# Nanobody variants against an ABM domain-containing protein from Bacteroidales

Target sequence: MEKKTIVARAEVLPGKEQEFISKAEPLIQGTRAEEGNISYNLYQNPSNPTAFIFYEEYKDQNAISVHAASAHFQAFGKAIEGLLASELVIESF

Starting nanobody: QLQLVESGGGLVQAGGSMRLSCAASRNVIIVVAGWHRQAPGKQRELVAKIGWFFASYADSVKGRFTISRDNTKNTVYLQMNSLKVEDTAVYYCAARILSEEEPYWGQGTQVTVSS

Structure prediction before any mutation:
């Protein structure tokens, strides 16, 4: 099993940045508590504040599947309804 | 080998409802999934598409159809309400898997709406 790195790019609607950050906090805390999560961080572009990335590291692909099925991930999806300008762009390395 | 298995199709009266399911045959990470349909003599058209959190719909089905996903079951759903005769088609599931470029397609499920 190889370590997996995920970069998830999020584009937030103008004026919704702080709400997005607040809704992300339970997701971040829940993800860091997952046995298979190595790291989970949210970064905002200082020159374009509607642009965010999640930088995520997992022990293996199964750990990503556990994350995607978690209650805190599902709750986050509901909490951010109406906050995104477009679909997430997800890359793995 | 990954397979997408559609289910839930069949015959329904106009105004009725139906839910289609598309289940992946193994544990995978679906990045984006969608439903397409092809009526007799017509080109296949995108009906609905869903990523992690963002869904979009063809104009002809907005307000009547809802796409959703359940990551614990590796399954994507299409809830079809207020069905019309013109919704009659073979419905195909498609999904793109994390780190894979090409989408997978199901074999299709027939939906027939009678007047």
């Amino acid at each position: 099993m190889e370590k997996k790195t995920i970069v998830a790019r999020a584009e937030v609607l103008p004026g919704k940045e702080q709400e997005f950050i607040s809704k992300a906090e339970p997701l971040i805390q829940g993800t860091r508590a997952e046995e298979g999560n190595i790291s989970y961080n949210l970064y905002q572009n200082p020159s374009n504040p509607t642009a965010f990335i999640f930088y995520e590291e997992y022990k293996d692909q199964n750990a990503i599947s556990v994350h995607a099925a978690s209650a805190h991930f599902q709750a986050f999806g509901k909490a951010i309804e109406g906050l995104l300008a477009s679909e997430l762009v997800i890359e793995s390395f | 080998q990954l397979q997408l298995v559609e289910s839930g199709g069949g015959l329904v009266q106009a105004g009725g409802s139906m839910r289609l399911s598309c289940a992946a045959s193994r544990n995978v990470i679906i990045v984006v999934a969608g439903w397409h349909r092809q009526a007799p003599g017509k080109q296949r058209e995108l009906v609905a598409k869903i990523g992690w959190f963002f869904a979009s719909y063809a104009d002809s089905v907005k307000g009547r159809f809802t796409i959703s996903r359940d990551n614990t079951k590796n399954t994507v759903y299409l809830q079809m309400n207020s069905l019309k005769v013109e919704d009659t088609a073979v419905y195909y599931c498609a999904a793109r898997i994390l780190s894979e470029e090409e989408p997978y397609w199901g074999q299709g499920t027939q939906v027939t709406v009678s007047s």

The site on this ABM domain-containing protein spans helical residues from Q61 to I80, a loop from L84 to L88, and neighboring strands that include I90 and S92. The nanobody's CDR2 sets W52 and F53 against a largely hydrophobic patch around target F73, with F54 along the loop. CDR1 meets target Q61 and I64, CDR3 reaches target S92, and framework residues N71 and T72 rest by target A69.

Residues are the nanobody's unless marked as the target's, and numbering is sequential along each chain, with no antibody scheme. All structures, and all verdicts on whether binding rises, falls or holds, come from computation rather than measurement.

## Step 1: G51→Y and L98→N

G51 in CDR2 only grazes target E87, while L98 in CDR3 lies against target S92. Predicted binding is greatly reduced. No reliable complex emerges, so contacts cannot explain the loss, though tyrosine may crowd a space that suits glycine.

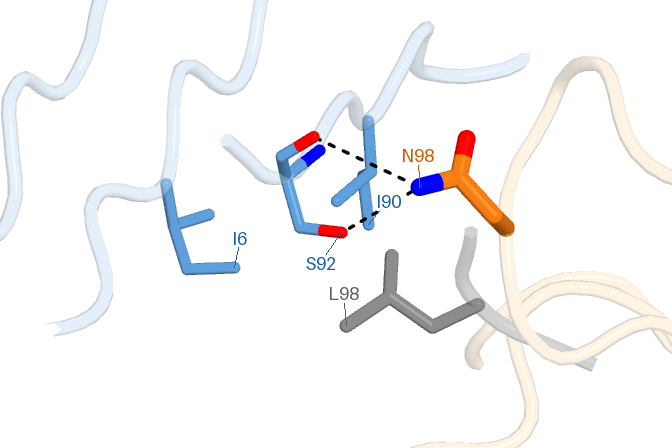
L98→N near target I6, I90 and S92, with the old side chain gray, the new one orange and target residues blue. Dashes in these pictures mark polar contacts in a single prediction; a bond that most other predictions lack is treated as absent in the text.

## Step 2: N27→H and L98→F

In the starting design, N27 of CDR1 brushes target N62 and S65, and L98 contacts target S92. The variant ranks worse. H27 settles against target S65, and F98 reaches target I6 and I64 as well as S92. These added contacts do not explain the result, but they show that touching more of the target need not improve a design.

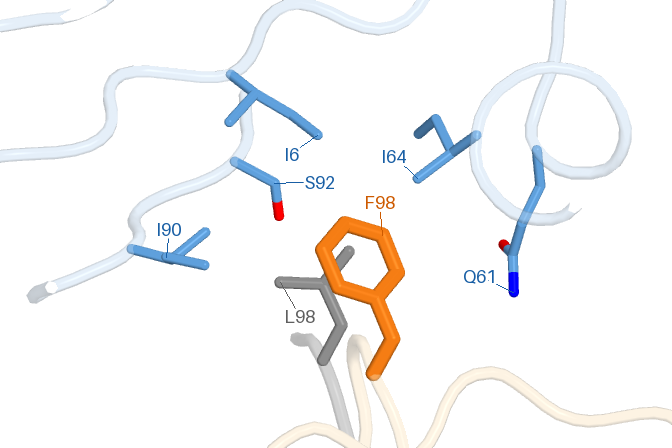
L98→F among target I6, Q61, I64, I90 and S92.

## Step 3: G51→K and F53→L

G51 sits at the edge of target E87, and F53 nestles among target F73, F76, G77, I80, L84 and L88. The predicted loss is large, leaving the start as the best design so far. The variant cannot be placed with confidence. Leucine may underfill the hydrophobic pocket, or lysine may not fit at 51.

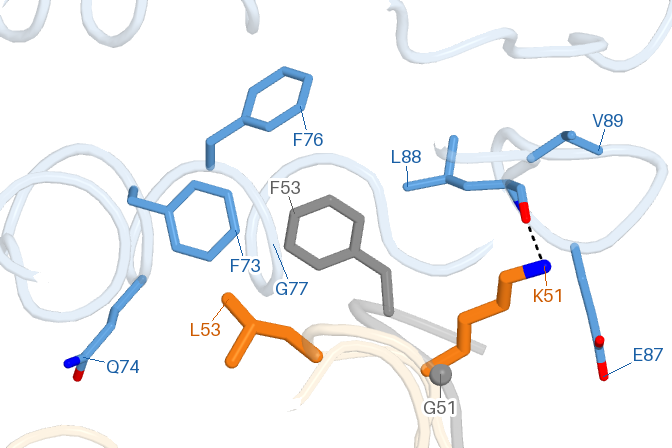
F53→L and G51→K with target F73, F76, G77, E87 and L88.

## Step 4: W52→V and S99→D

W52 touches target A68, F73, L88 and I90, and its backbone hydrogen-bonds to target E87. S99 in CDR3 hydrogen-bonds to target S92. Predicted binding is improved, and both mutations are carried forward.

V52 retains target F73, I90 and the backbone bond, while D99 preserves the bond to target S92. Valine's compact, branched side chain may suit an extended backbone beside the target loop, and aspartate brings a negative charge to the strands near target K4. Either mutation could be responsible.

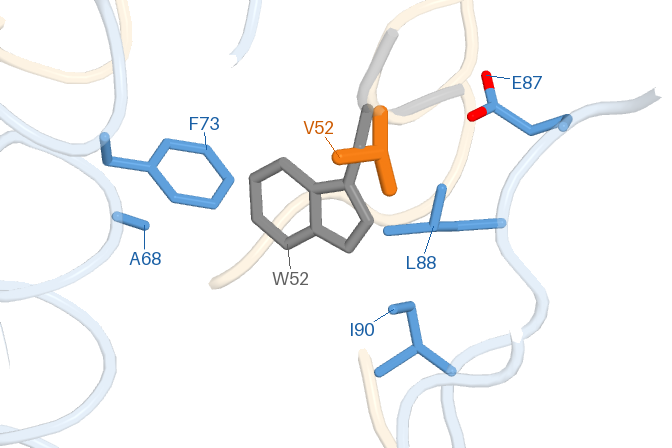
W52→V beside target A68, F73, E87, L88 and I90.

## Step 5: I29→V and V31→L

Both positions are in CDR1, where I29 now leans on target I64 and V31 has no lasting contact. The pair brings a predicted gain and gives a new best design so far.

V29 touches target I64 and S65, and the longer L31 reaches target I90. L98 also picks up target I6 and I64. Redistributing bulk in CDR1 may let both loops seat better on this hydrophobic surface, although the two effects cannot be separated.

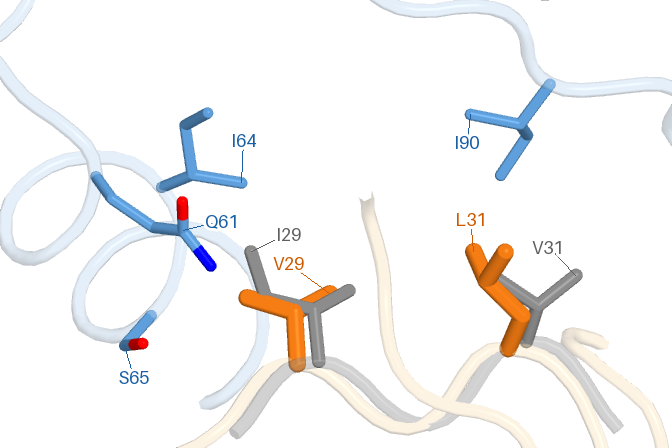
I29→V and V31→L with target Q61, I64, S65 and I90.

## Step 6: V28→Y and F53→Y

V28 in CDR1 skims target S65. F53 fills the pocket of target F73, F76, G77, I80 and L88, with a backbone bond to target E87. This variant ranks far worse.

Y28 makes only glancing contact, though N27 gains a backbone bond to target S65. Y53 keeps the pocket contacts but loses its backbone bond. Burying a hydroxyl among nonpolar side chains is a plausible cost.

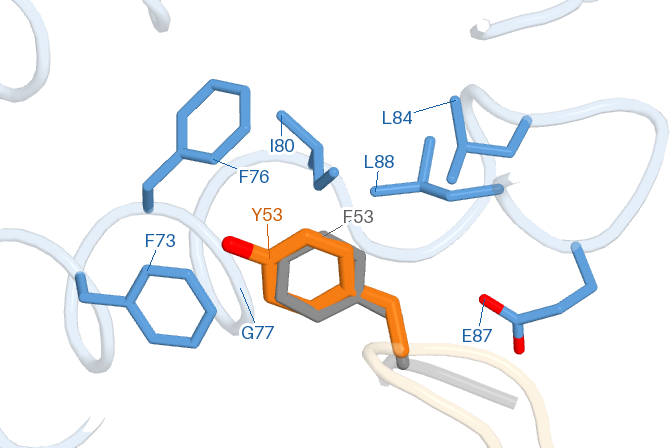
F53→Y among target F73, F76, G77, I80 and L88.

## Step 7: G51→N and V52→R

G51 scarcely meets target E87, while V52 touches target F73 and bonds through its backbone to target E87. Together the mutations are predicted to be very harmful.

N51 hydrogen-bonds to the backbone of target L88, and R52 forms a salt bridge with target E56 and a hydrogen bond to target H67. However, F53 and F54 both lose their backbone bonds to target E87. The new polar pairs probably cannot repay a displaced CDR2 and the cost of stripping water from arginine.

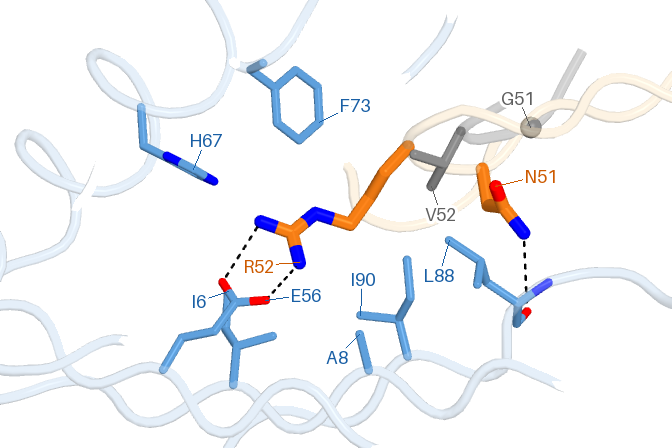
V52→R and G51→N with target E56, H67, F73, L88 and I90.

## Step 8: F54→D and D99→I

F54 lies along target L84, S86 and E87, with a backbone bond to the last. In the best design so far, D99 forms a salt bridge with target K4 and a hydrogen bond to target S92. Predicted binding is sharply reduced.

D54 puts a negative charge close to target E87, and the backbone bonds from positions 52 to 54 disappear. I99 touches only target Q61. Charge repulsion and the missing salt bridge may both contribute.

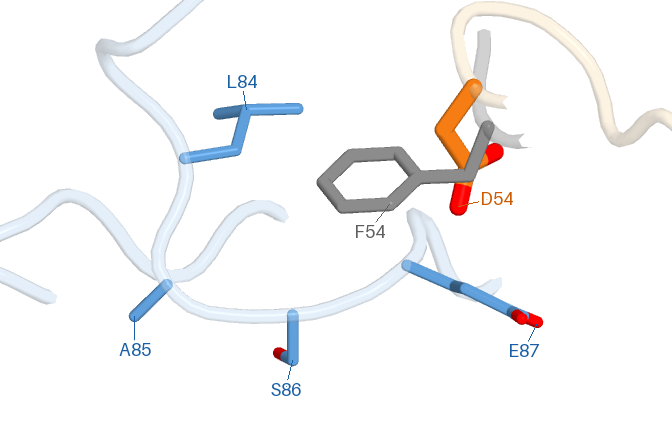
F54→D beside target L84, A85, S86 and E87.

## Step 9: V29→M and F54→Y

V29 contacts target I64 and S65, and F54 covers the target loop. The variant underperforms in silico. M29 trades target S65 for A68, while Y54 keeps the loop contacts and adds a hydrogen bond to the backbone of target L84. The contacts offer no clear cause, though methionine may be too long or flexible here.

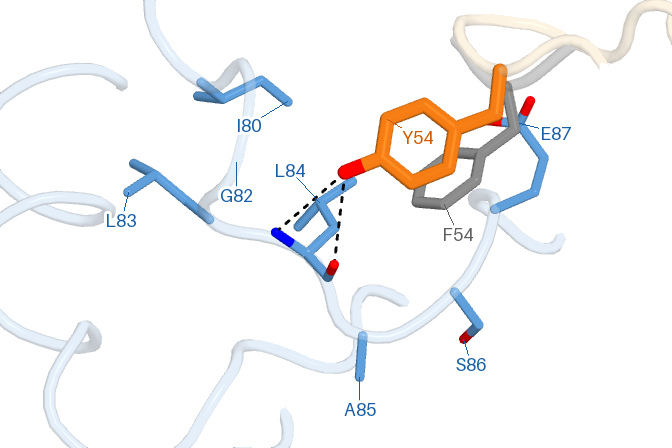
F54→Y near target I80, L84, S86 and E87.

## Step 10: V52→G and F53→W

V52 rests on target F73, next to F53 in its pocket. The result is a large predicted loss.

G52 makes no stable contact. W53 keeps the pocket and extends to target L27, but CDR2 loses its backbone bonds to target E87. The larger ring may push the backbone out of position, and glycine may leave it too flexible.

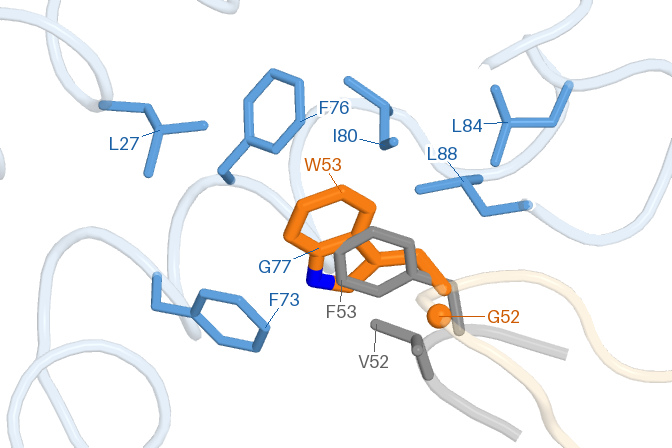
F53→W and V52→G with target L27, F73, F76, I80 and L88.

## Step 11: G51→H and D99→E

G51 has marginal contact with target E87, and D99 pairs with target K4 and S92. The variant ranks below the best design so far.

E99 keeps the salt bridge but not the hydrogen bond. H51 presses on target E87, with which V52 and F53 lose their backbone bonds, suggesting that a side chain at 51 shifts CDR2. K49 gains a salt bridge to target E87, as it also does in steps 7, 8 and 10, without rescuing any of these variants.

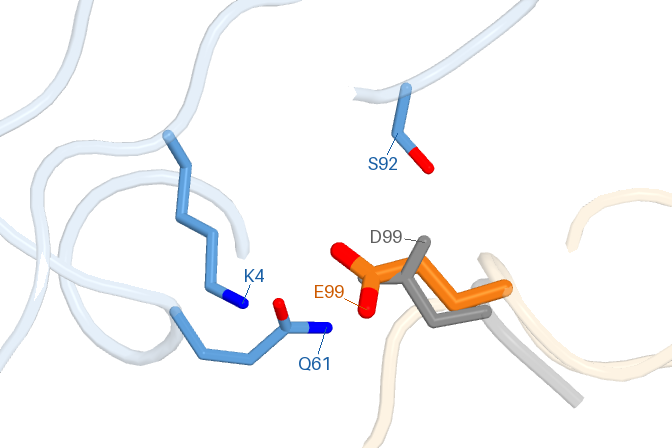
D99→E near target K4, Q61 and S92.

## Step 12: V52→Y and L98→T

V52 contacts target F73, and L98 spans target I6, I64 and S92. Predicted binding is much reduced.

Y52 adds target A68 and I90 and holds its backbone bond, but N71 no longer lies against target A68. T98 exchanges leucine's contacts for a hydrogen bond to target Q61. Lost hydrophobic cover at 98 and crowding at 52 are both plausible causes.

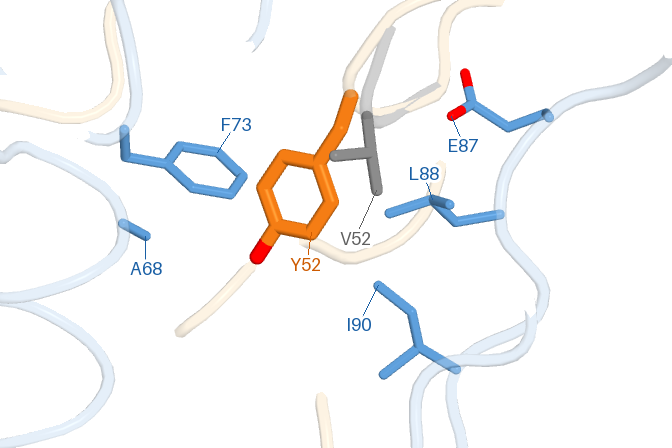
V52→Y beside target A68, F73, E87, L88 and I90.

## Step 13: V52→W and F54→R

V52, against target F73, returns to its starting tryptophan, and F54, along target L84, S86 and E87, becomes arginine. The combination is predicted to be harmful.

W52 adds target A68 and I90, and R54 keeps the loop contacts without forming a salt bridge to target E87. The contacts leave the loss unexplained, but it agrees with step 4 in suggesting that valine suits 52 better.

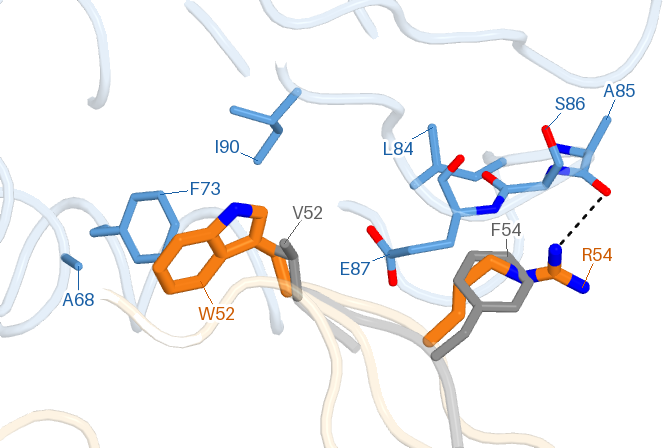
F54→R and V52→W with target A68, F73, L84, S86, E87 and I90.

## Step 14: F54→W and D99→T

F54 lines the target loop, while D99 engages target K4 and S92. Predicted binding is reduced.

W54 adds target A85, but CDR2's backbone bonds to target E87 are gone. Neutral T99 loses the salt bridge and only brushes target Q61 and S92. A wider ring seems a poor exchange for these polar links.

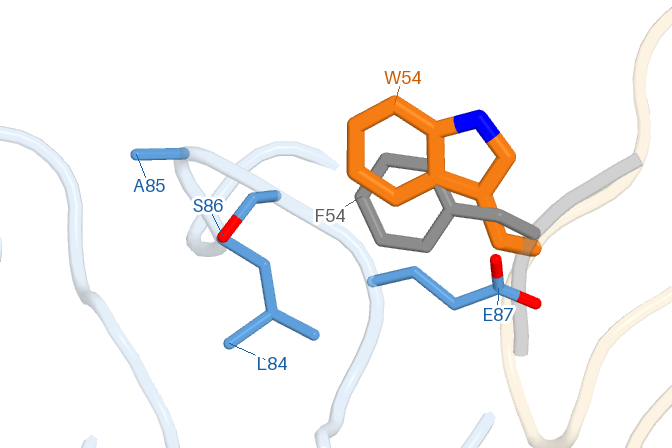
F54→W along target L84, A85, S86 and E87.

## Step 15: F53→S and D99→E

F53 occupies the hydrophobic pocket, and D99 bonds to target K4 and S92. This pair ranks worse.

E99 keeps both interactions this time. S53 touches only target G77 and I80, and both it and F54 lose their backbone bonds to target E87. The underfilled pocket is the likelier cause.

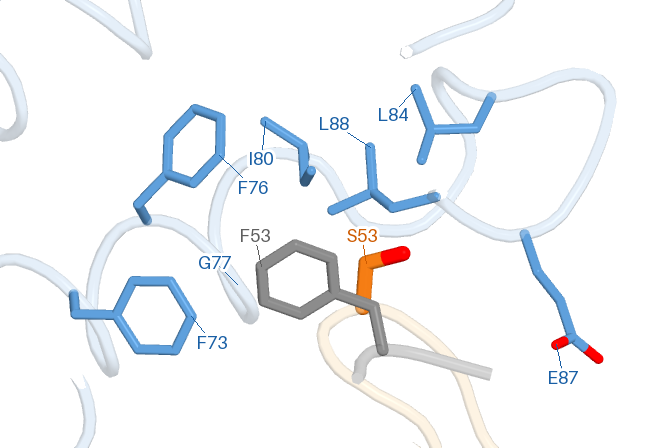
F53→S among target F73, F76, G77, I80 and L88.

## Step 16: V52→W and F54→W

V52 meets target F73, F54 meets target L84, S86 and E87, and both make backbone bonds to target E87. A predicted loss follows.

W52 adds target I90, W54 lets go of target L84, and neither keeps its backbone bond. Two bulky rings flanking F53 may keep CDR2 from lying close to the target loop.

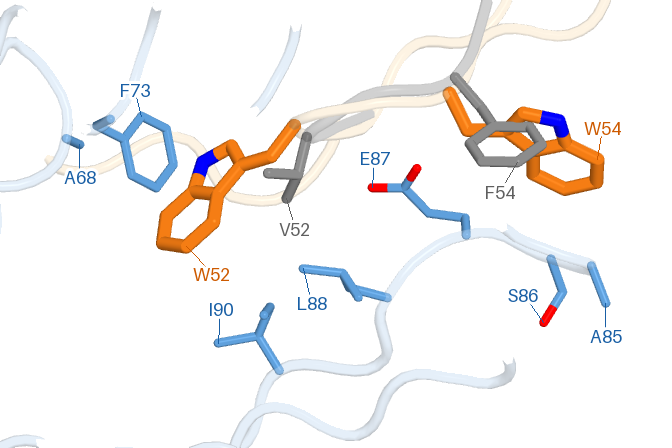
V52→W and F54→W with target F73, S86, E87 and I90.

## Step 17: F53→N and L98→Y

F53 sits against target F73 and F76 in the pocket, and L98 covers target I6, I64 and S92. The variant underperforms badly in silico. With no dependable placement, there are no new contacts to inspect. Small, polar asparagine probably suits the pocket poorly, and tyrosine may be too bulky at 98.

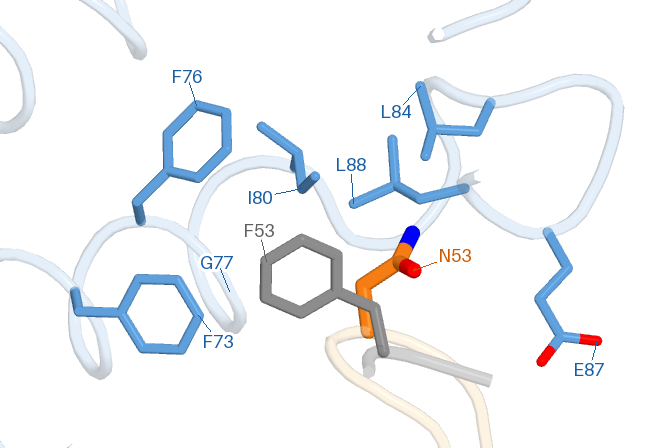
F53→N with target F73, F76, G77, I80 and L88.

## Step 18: V52→N and F53→K

V52 and F53 share target F73, and both bond through their backbones to target E87. The variant ranks far worse. Its position on the target is uncertain, so the reason rests on chemistry alone: an amide and a charged amine would be costly to bury in this hydrophobic patch.

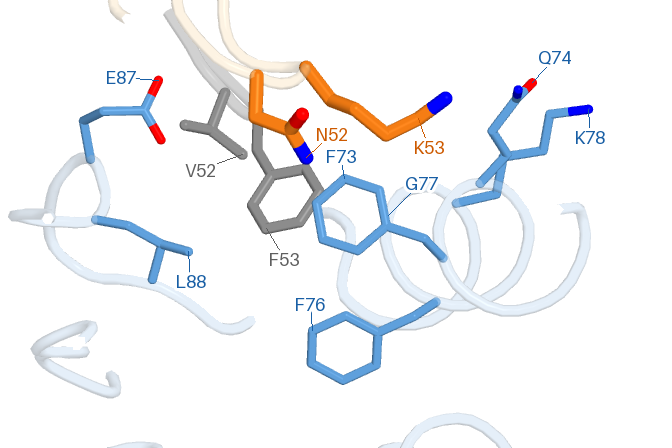
F53→K and V52→N, laid onto the earlier design's pose, with target F73, F76, G77, E87 and L88.

## The overall best design

The design from step 5 is the best of the series. It carries I29→V, V31→L, W52→V and S99→D, its modelled interface is confident, and its predicted binding is greatly improved over the start.

Final sequence: QLQLVESGGGLVQAGGSMRLSCAASRNVVILVAGWHRQAPGKQRELVAKIGVFFASYADSVKGRFTISRDNTKNTVYLQMNSLKVEDTAVYYCAARILDEEEPYWGQGTQVTVSS

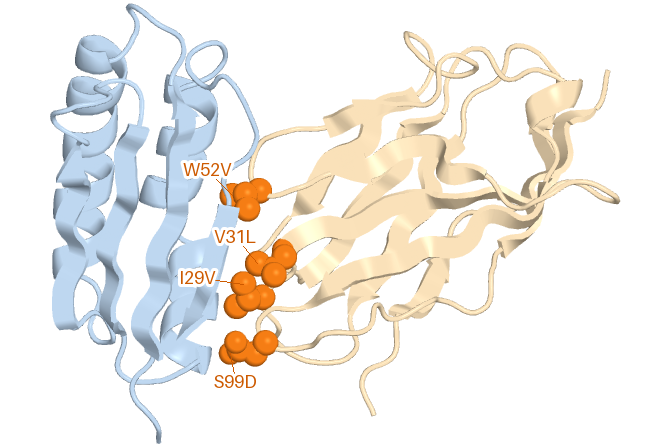
The whole final complex, with the target pale blue, the nanobody pale orange and side chains that differ from the start as orange spheres.

## What this target wants from a binder

Every step pairs two mutations, so preferences at single positions are inferences. The predictions favor a CDR2 with glycine at 51, compact hydrophobic valine at 52, phenylalanine at 53 in the pocket around target F73 and F76, and phenylalanine at 54 along the target loop. This arrangement supports backbone hydrogen bonds from 52, 53 and 54 to target E87, which many lower-ranked variants lose in part or in full.

Around that core, they favor aliphatic side chains: V29 on target I64, L31 on target I90, and L98 across target I6 and I64. A short acidic side chain at 99 serves both target K4 and S92. Framework N71 and T72 add contact around target A68 and A69, but alternatives there are untested.

The predictions argue against side chains at 51, polar or charged groups at 52 and 53, larger rings anywhere from 52 to 54, a negative charge beside target E87, and aromatic or polar replacements for L98. They favor a well-seated CDR2 over extra contacts gained at its expense.